# Shaping a minibinder against DarP

The target is the dual-action ribosomal maturation protein DarP from Cellvibrionaceae, possibly a single domain of it: MSHFDDISKDDFDDENFRSKTDIKKEMTELQELGTKIVELSEKHIERIPIEGELADAIYEARSMKHREGRRRQLQFIGKLMRQDDNIDGIRDAYNKIMSIGQQHTKVQHQTEQWRDRLLSDDKQALQAFLSEFGHAEIQHLRQLIRNSQKEISQQKPPSASRKLFRYIRETIENAQ

The starting binder has 68 residues: MKTEAERILEIFEEGLKELPLLKEYAELVKEAIKRIEKEGLDKLASKLSPEDQRKFISAYEFFEQFLF

Predicted complex (target, then binder):
Amino acid sequence: MSHFDDISKDDFDDENFRSKTDIKKEMTELQELGTKIVELSEKHIERIPIEGELADAIYEARSMKHREGRRRQLQFIGKLMRQDDNIDGIRDAYNKIMSIGQQHTKVQHQTEQWRDRLLSDDKQALQAFLSEFGHAEIQHLRQLIRNSQKEISQQKPPSASRKLFRYIRETIENAQ
Amino acid sequence: MKTEAERILEIFEEGLKELPLLKEYAELVKEAIKRIEKEGLDKLASKLSPEDQRKFISAYEFFEQFLF
């Protein structure tokens, strides 16, 4: 299970124990950030302001699929991040990407939940949606719901259902 | 055993939980999207229940927009 949770990493550094605890926490956080950056998709890593040796090390780690040296490379990246003059910029870029991604995923789930509820027999769903999203156009939304229900009953390709989904998503996004 | 469409839906649902920003999930989702584009979105979706069909299609559109 935790085959590399050995005692050698921490047990030999007990001089100035309390000061070393603070340093280890900071090093752990920077190593974790470095690992998270290595794990970003290609589209998103381009937004991280990494340069020079740090960038080279990160892109090398990304190519180390299933290799033993990957963990050592990630530790090396953590050390390089401590030395980087723009670590705050790197952290801010990563946090912005994660915040945007989390918001998009949340909106997707909310949209799915509202779509399912609006397409069900729940007569209160439309009022609840309009109460929360007052800018939604009620007549347009009703038409999309009716068209979607008709498509489903006729087992037709989901053209109206896709339009309903997009309208709900746009309405939620505009309220944020 | 699960069908191909059911496996793809599971990849999509897990990707929505684990944030599609990460390389591992992005690669799995991209492979699923390539399979859908090769075999046909409507053909694969038709093998699912109506409720799962809607989930499948909306997740496909989300990841296509978000990852590409």
């Amino acid at each position: 299970m935790s085959h590399f949770d050995d005692i050698s990493k921490d047990d030999f550094d007990d001089e100035n124990f309390r000061s070393k605890t603070d340093i280890k926490k900071e090093m752990t956080e920077l190593q974790e950030l470095g690992t998270k950056i290595v794990e970003l998709s290609e589209k998103h890593i381009e937004r991280i302001p990494i340069e020079g040796e740090l960038a080279d090390a990160i892109y090398e780690a990304r190519s180390m699929k299933h290799r033993e040296g990957r963990r050592r490379q990630l530790q090396f990246i953590g050390k390089l991040m401590r030395q980087d003059d723009n670590i705050d910029g790197i952290r801010d870029a990563y946090n912005k990407i994660m915040s945007i991604g989390q918001q998009h995923t949340k909106v997707q789930h909310q949209t799915e939940q509202w779509r399912d509820r609006l397409l069900s027999d729940d007569k209160q769903a439309l009022q609840a949606f309009l109460s929360e999203f007052g800018h939604a156009e009620i007549q347009h939304l009703r038409q999309l719901i009716r068209n979607s229900q008709k498509e489903i009953s006729q087992q037709k390709p989901p053209s109206a259902s896709r339009k309903l989904f997009r309208y709900i998503r746009e309405t939620i996004e505009n309220a944020q | 055993m699960k069908t191909e469409a059911e496996r793809i839906l599971e990849i999509f649902e897990e990707g929505l939980k684990e944030l599609p920003l990460l390389k591992e999930y992005a690669e799995l989702v991209k492979e699923a999207i390539k399979r859908i584009e090769k075999e046909g979105l409507d053909k694969l979706a038709s093998k699912l229940s109506p409720e799962d069909q809607r989930k499948f299609i909306s997740a496909y559109e989300f990841f296509e927009q978000f990852l590409f």

The site is mostly helical and spans target residues 39–44, R62, and stretches within 97–116 and 157–173. All structures here are computed, and each effect on binding is a judgement from the modelled interface rather than a measurement.

Each round alters the best design so far, called the parent. The starting binder cannot be placed on the target with confidence.

## Helix 4 and the approach to helix 2

Round 1. What does A59Y do in the binder's helix 4?

Result: Predicted affinity decreases. A small methyl group becomes a bulky aromatic ring, but neither design docks reliably, so no contact can be blamed.

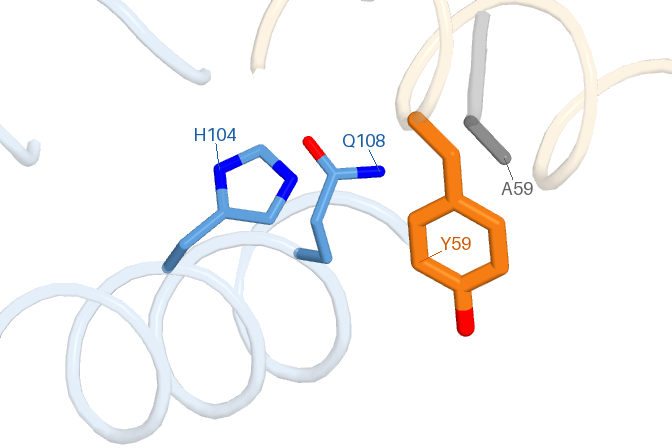
A59Y near target H104 and Q108, with the old side chain gray, the new one orange and target residues blue. The close-ups each come from a single predicted structure, whose polar contacts are dashed; a bond that most other predictions lack is treated as absent in the text.

Round 2. How does S58N+E61D fare in the same helix?

Result: The variant is predicted to bind more weakly. Asparagine and aspartate both favor helices poorly, which may matter, but the binding mode remains uncertain.

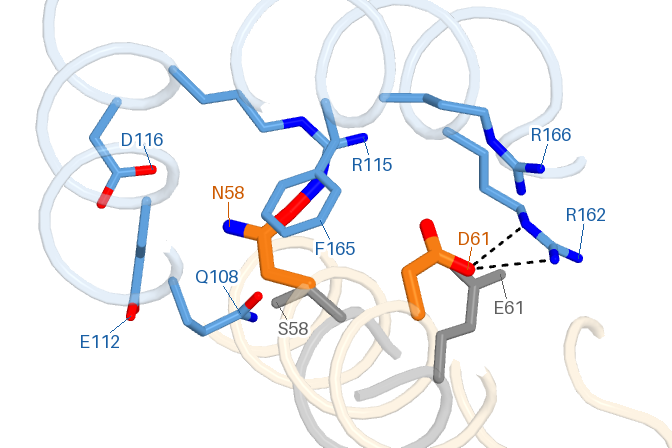
S58N+E61D with target Q108, E112, R115, D116, R162, F165 and R166.

Round 3. What about L22Q+E24A, where a loop enters helix 2?

Result: It comes out behind in the prediction. The loop gains an amide and the helix loses a charge, with still no dependable placement to interpret.

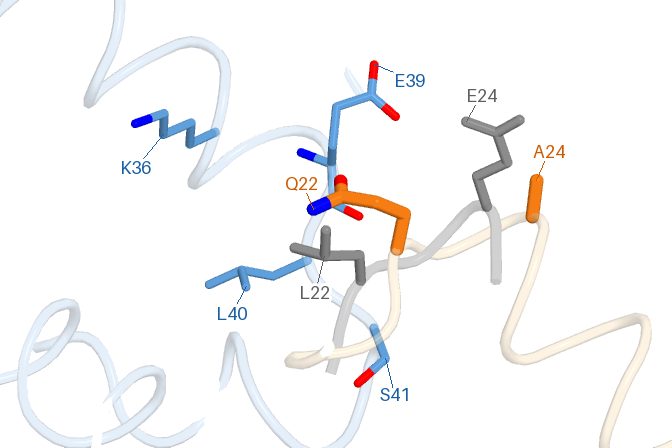
L22Q+E24A beside target K36, E39, L40 and S41.

Round 4. What follows from L19H+E27D, in that loop and helix 2?

Result: Predicted affinity increases, and this design becomes the parent. A docked arrangement emerges, yet neither the more polar H19 nor the shorter D27 touches the target consistently. Their contacts leave the gain unexplained.

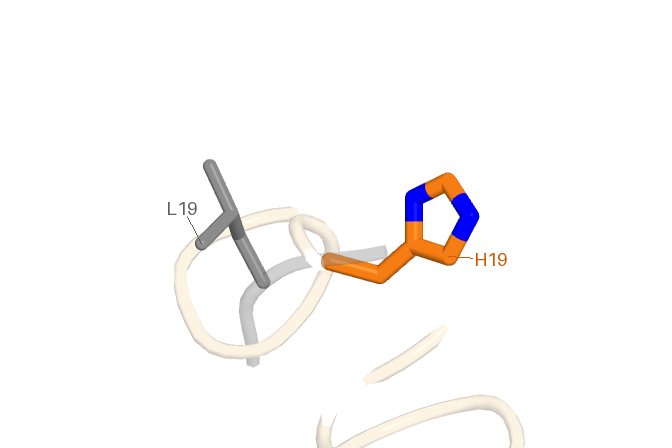
L19H, with the old binder laid onto the new pose and no target residue close enough to draw.

Round 5. What is the effect of E24W+R54D, in helices 2 and 4?

Result: This pair is predicted to bind more weakly. In the parent, E24 has no lasting partner, while R54 forms a salt bridge with target D116, lies against target R115 and hydrogen-bonds to it through a backbone atom. The variant no longer docks reliably. Aspartate facing D116 could be repelled, although the tryptophan may also contribute.

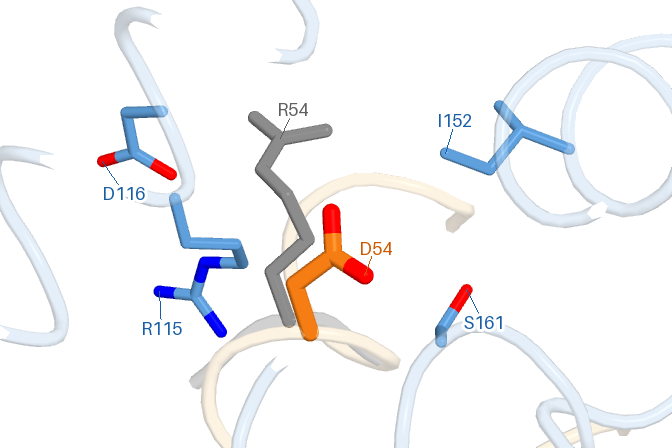
R54D, laid onto the earlier design's pose, with target R115, D116, I152 and S161.

## Around target E39 and R162

Round 6. How does L22N+V29A change the loop and helix 2?

Result: Predicted affinity increases greatly, and both replacements are kept. L22 rests against target E39, whereas N22 only grazes it. Binder K23 now meets E39 and A26 meets target S41, while R54 loses its packing against target R115. Position 29 stays off the interface. The segment may settle better against the target, but neither replacement is tested alone.

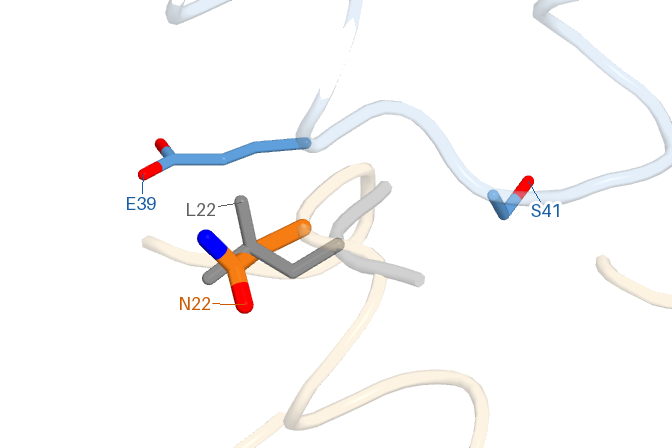
L22N beside target E39 and S41.

Round 7. What happens when K23E reverses a charge in helix 2?

Result: The variant falls far behind in the prediction. K23 shares a backbone-to-backbone hydrogen bond with target E39 and lies along E39 and target R62, despite the latter's like charge. E23 keeps that bond and gains salt bridges to target R62 and K65. These attractive-looking contacts do not explain the loss, a warning against judging by charge pairs alone.

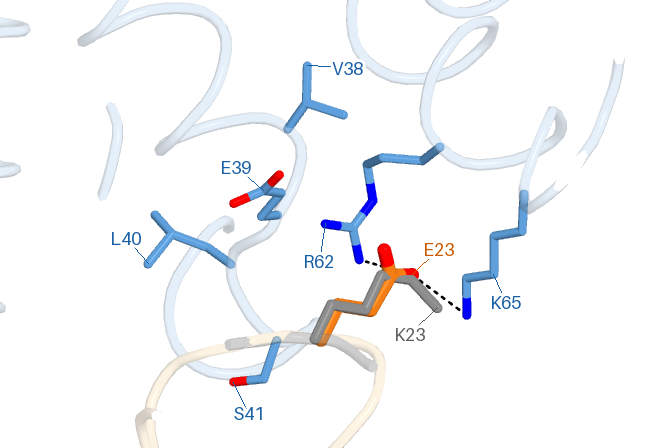
K23E among target V38, E39, L40, S41, R62 and K65.

Round 8. What does L41F do in helix 3?

Result: The design is predicted to bind much more tightly and becomes the parent. Both side chains lean on target R162, but an aromatic ring plausibly offers arginine a broader, more favorable surface. Contacts also appear elsewhere: binder H19 with target M98, R54 with target R115, and I57 with target S161. This suggests better seating across the site.

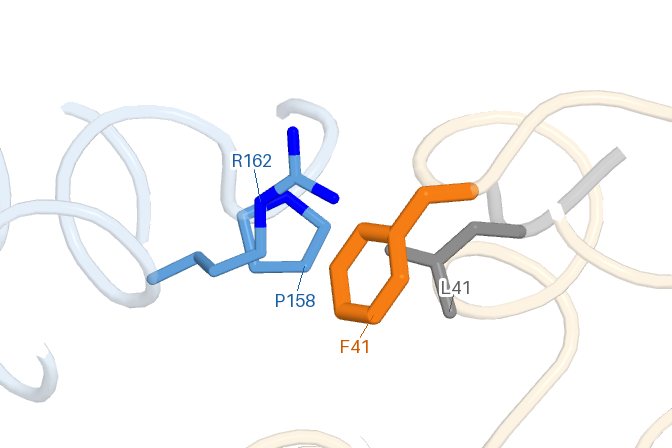
L41F next to target P158 and R162.

## Helix 4 and the flanking contacts

Round 9. How does A26F+F66L fare, in helices 2 and 4?

Result: Predicted affinity decreases. F26 presses against target S41, which alanine only brushes. However, L66 gives up the phenylalanine's packing with target H44, G101 and H104, retaining just the backbone hydrogen bond to target K43. Binder Q65 also loses hydrogen bonds to target K43 and R169. Losing the ring at 66 is a plausible cause, though not an isolated one.

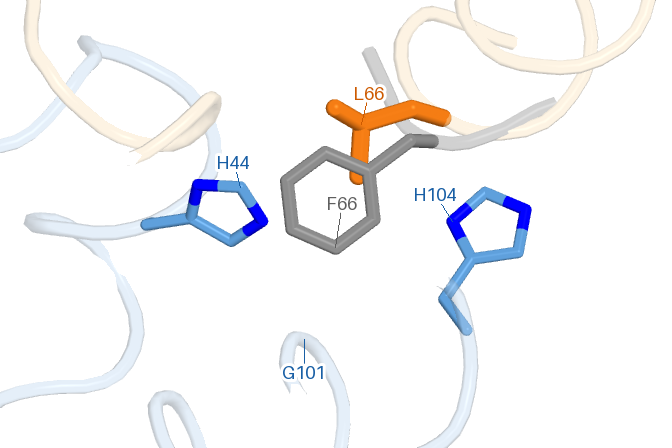
F66L with target H44, G101 and H104.

Round 10. What does the extra methyl group of S58T do in helix 4?

Result: It is predicted to weaken binding. S58 hydrogen-bonds to target Q108 and E112 while nestling against E112 and target F165. T58 touches all three, but trades those bonds for one to target R115, and binder Q65 loses its packing with target H104. Branching probably disturbs a snug polar fit.

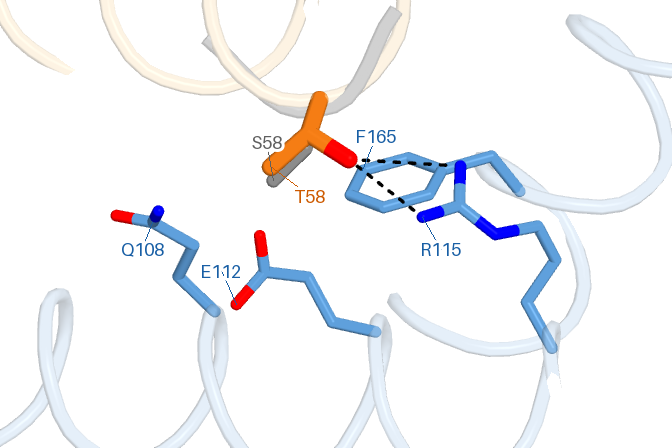
S58T among target Q108, E112, R115 and F165.

Round 11. What comes of two acidic replacements in helix 4, Y60D+L67E?

Result: Predicted affinity drops sharply. In the parent, Y60 lies against target R162 and L67 skims target S41, K43 and H44. The variant has no trustworthy placement. Charges that might seem to complement R162 and K43 apparently cannot substitute for the ring and the hydrophobic side chain together.

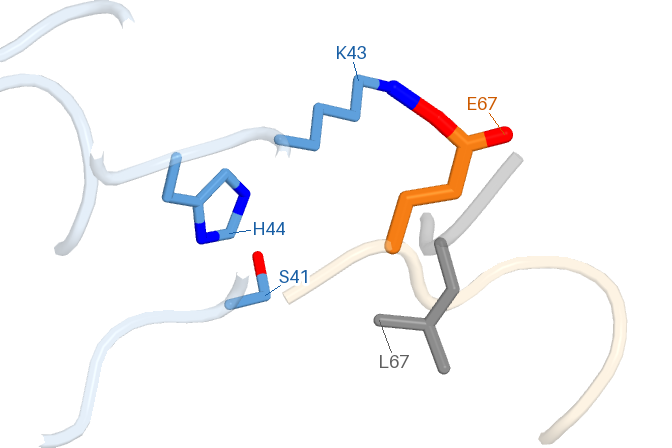
L67E near target S41, K43 and H44.

Round 12. What if K23A trims the helix 2 lysine?

Result: The variant comes out behind in the prediction. A23 still touches target E39, but loses the backbone hydrogen bond to it and the contact with target R62. Removing the like-charge pairing again fails to help, suggesting that lysine's length and charge together suit this spot.

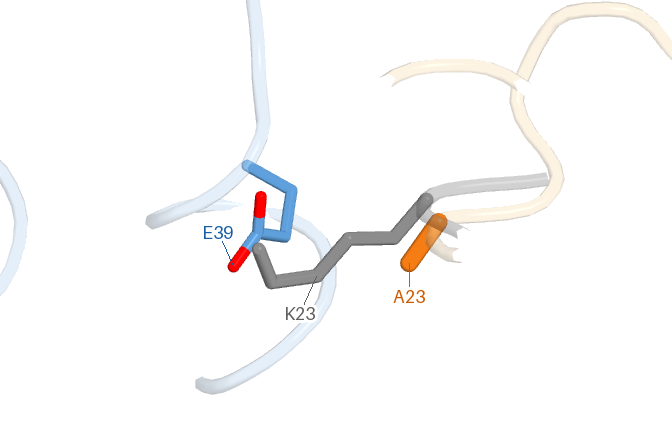
K23A beside target E39, with the old binder laid onto the new pose.

Round 13. How does H19F+Y60F act on the loop and helix 4?

Result: Binding is predicted to be weaker. F60 preserves the contact with target R162. F19 meets target G101 instead of M98, which binder P20 now touches. Binder L21 loses its backbone bond with target S41 and its packing against target H44 and I97. A displaced loop seems the likelier cause, but the missing hydroxyl at 60 cannot be excluded.

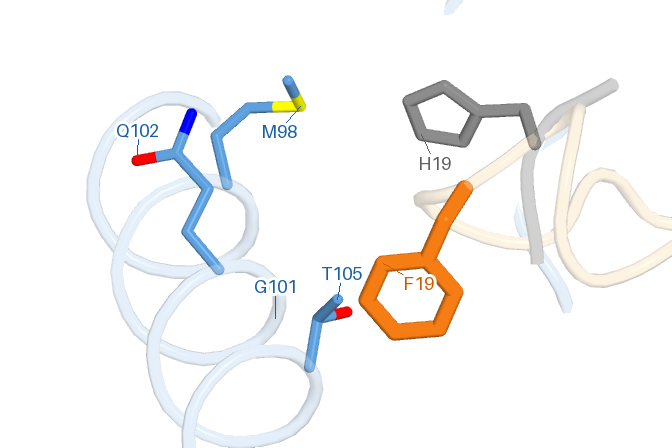
H19F with target M98, G101, Q102 and T105.

Round 14. What does D42P+Q65S do, in helices 3 and 4?

Result: Predicted affinity is about the same, so the parent stays. P42 keeps the contact with target P157 and adds target S159. The shorter S65 gives up hydrogen bonds to target K43, R169 and E173 but makes one to target H104. Binder E64 gains a salt bridge with target R166, while I57 loses contact with target P158. Gains and losses may cancel.

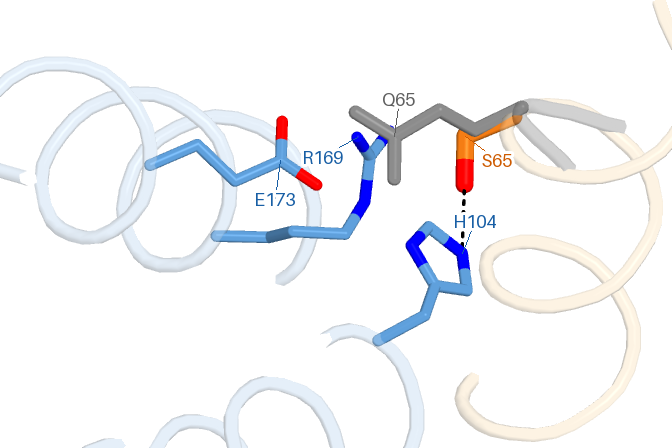
Q65S with target H104, R169 and E173.

Round 15. What follows from A45M+F66N, in the same two helices?

Result: The pair is predicted to bind far more weakly. A45 fits against target P158, which the longer methionine hardly reaches. N66 hydrogen-bonds to target H104 but loses the ring's packing and the backbone bond to target K43. Binder H19, K23 and I57 also lose contacts. A small amide probably cannot fill the phenylalanine's place, though M45 may share the cost.

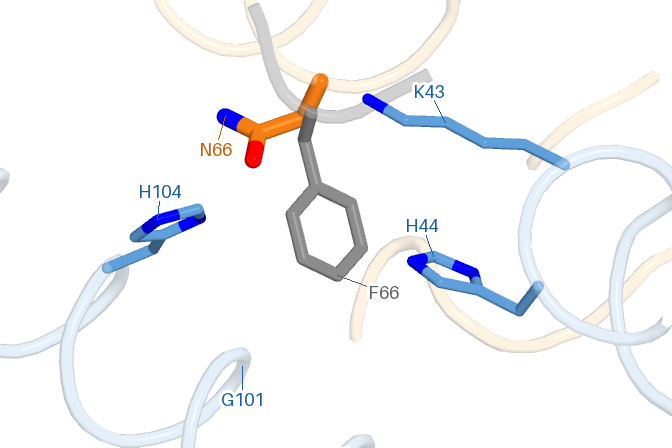
F66N among target K43, H44, G101 and H104.

Round 16. How does A59G+E61R fare in helix 4?

Result: It lands far behind in the prediction. The parent's A59 only brushes target Q108, but E61 forms salt bridges with target R166 and R169 and rests against target R162 and F165. The variant cannot be docked with confidence. Arginine would likely be repelled by this positive cluster, and glycine may loosen the helix.

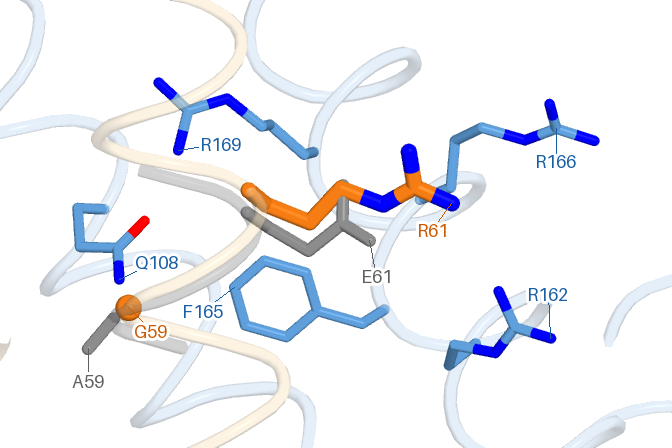
A59G+E61R with target Q108, R162, F165, R166 and R169.

Round 17. What do the rings of K23W+F66H do in helices 2 and 4?

Result: Predicted affinity decreases. W23 keeps the backbone bond to target E39 and touches target L40 in place of R62. H66 touches and hydrogen-bonds to target H104, but no longer engages target K43, H44 or G101. Binder Q65 loses its hold on K43 and H104. Histidine seems to span this patch less well than phenylalanine, although either replacement could be responsible.

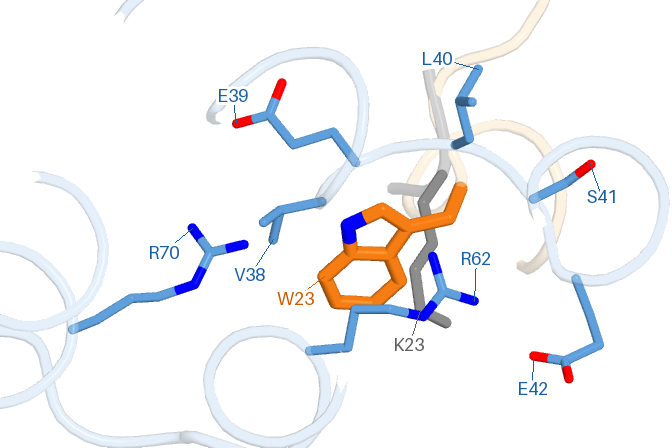
K23W among target V38, E39, L40, S41, E42, R62 and R70.

## What the predictions favor on DarP

The best design, from round 8, carries L19H+L22N+E27D+V29A+L41F: MKTEAERILEIFEEGLKEHPLNKEYADLAKEAIKRIEKEGFDKLASKLSPEDQRKFISAYEFFEQFLF

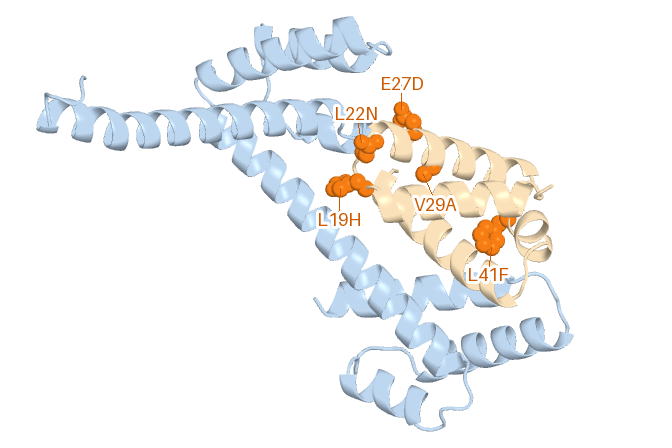
The whole complex, with the target pale blue, the binder pale orange and side chains that differ from the start as orange spheres.

This design is predicted to bind far more tightly than the start, with a confidently modelled interface.

Helix 4 carries much of that interface. The predictions favor a small hydroxyl at binder 58 for target Q108 and E112, glutamate at 61 for target R166 and R169, and phenylalanine at 66 across target H44, G101 and H104. Binder I57 supplies hydrophobic contact with target P158 and F165, F62 meets target H104 and Q108, and R54 lies by target R115. Target R162 appears to suit aromatic neighbors at binder 41 and 60, with L41F the clearest single gain.

At the other edge, the predictions favor keeping binder L21 and K23, whose backbones pair with target S41 and E39, along with H19 against target M98. Binder 42 and 65 tolerate change, at least together.

The replacements to avoid on this computed evidence are glutamate or alanine at binder 23 and threonine at 58. Acids at 54, 60 or 67, arginine at 61, and smaller or more polar residues at 66 also look unfavorable, though each is seen only alongside another replacement.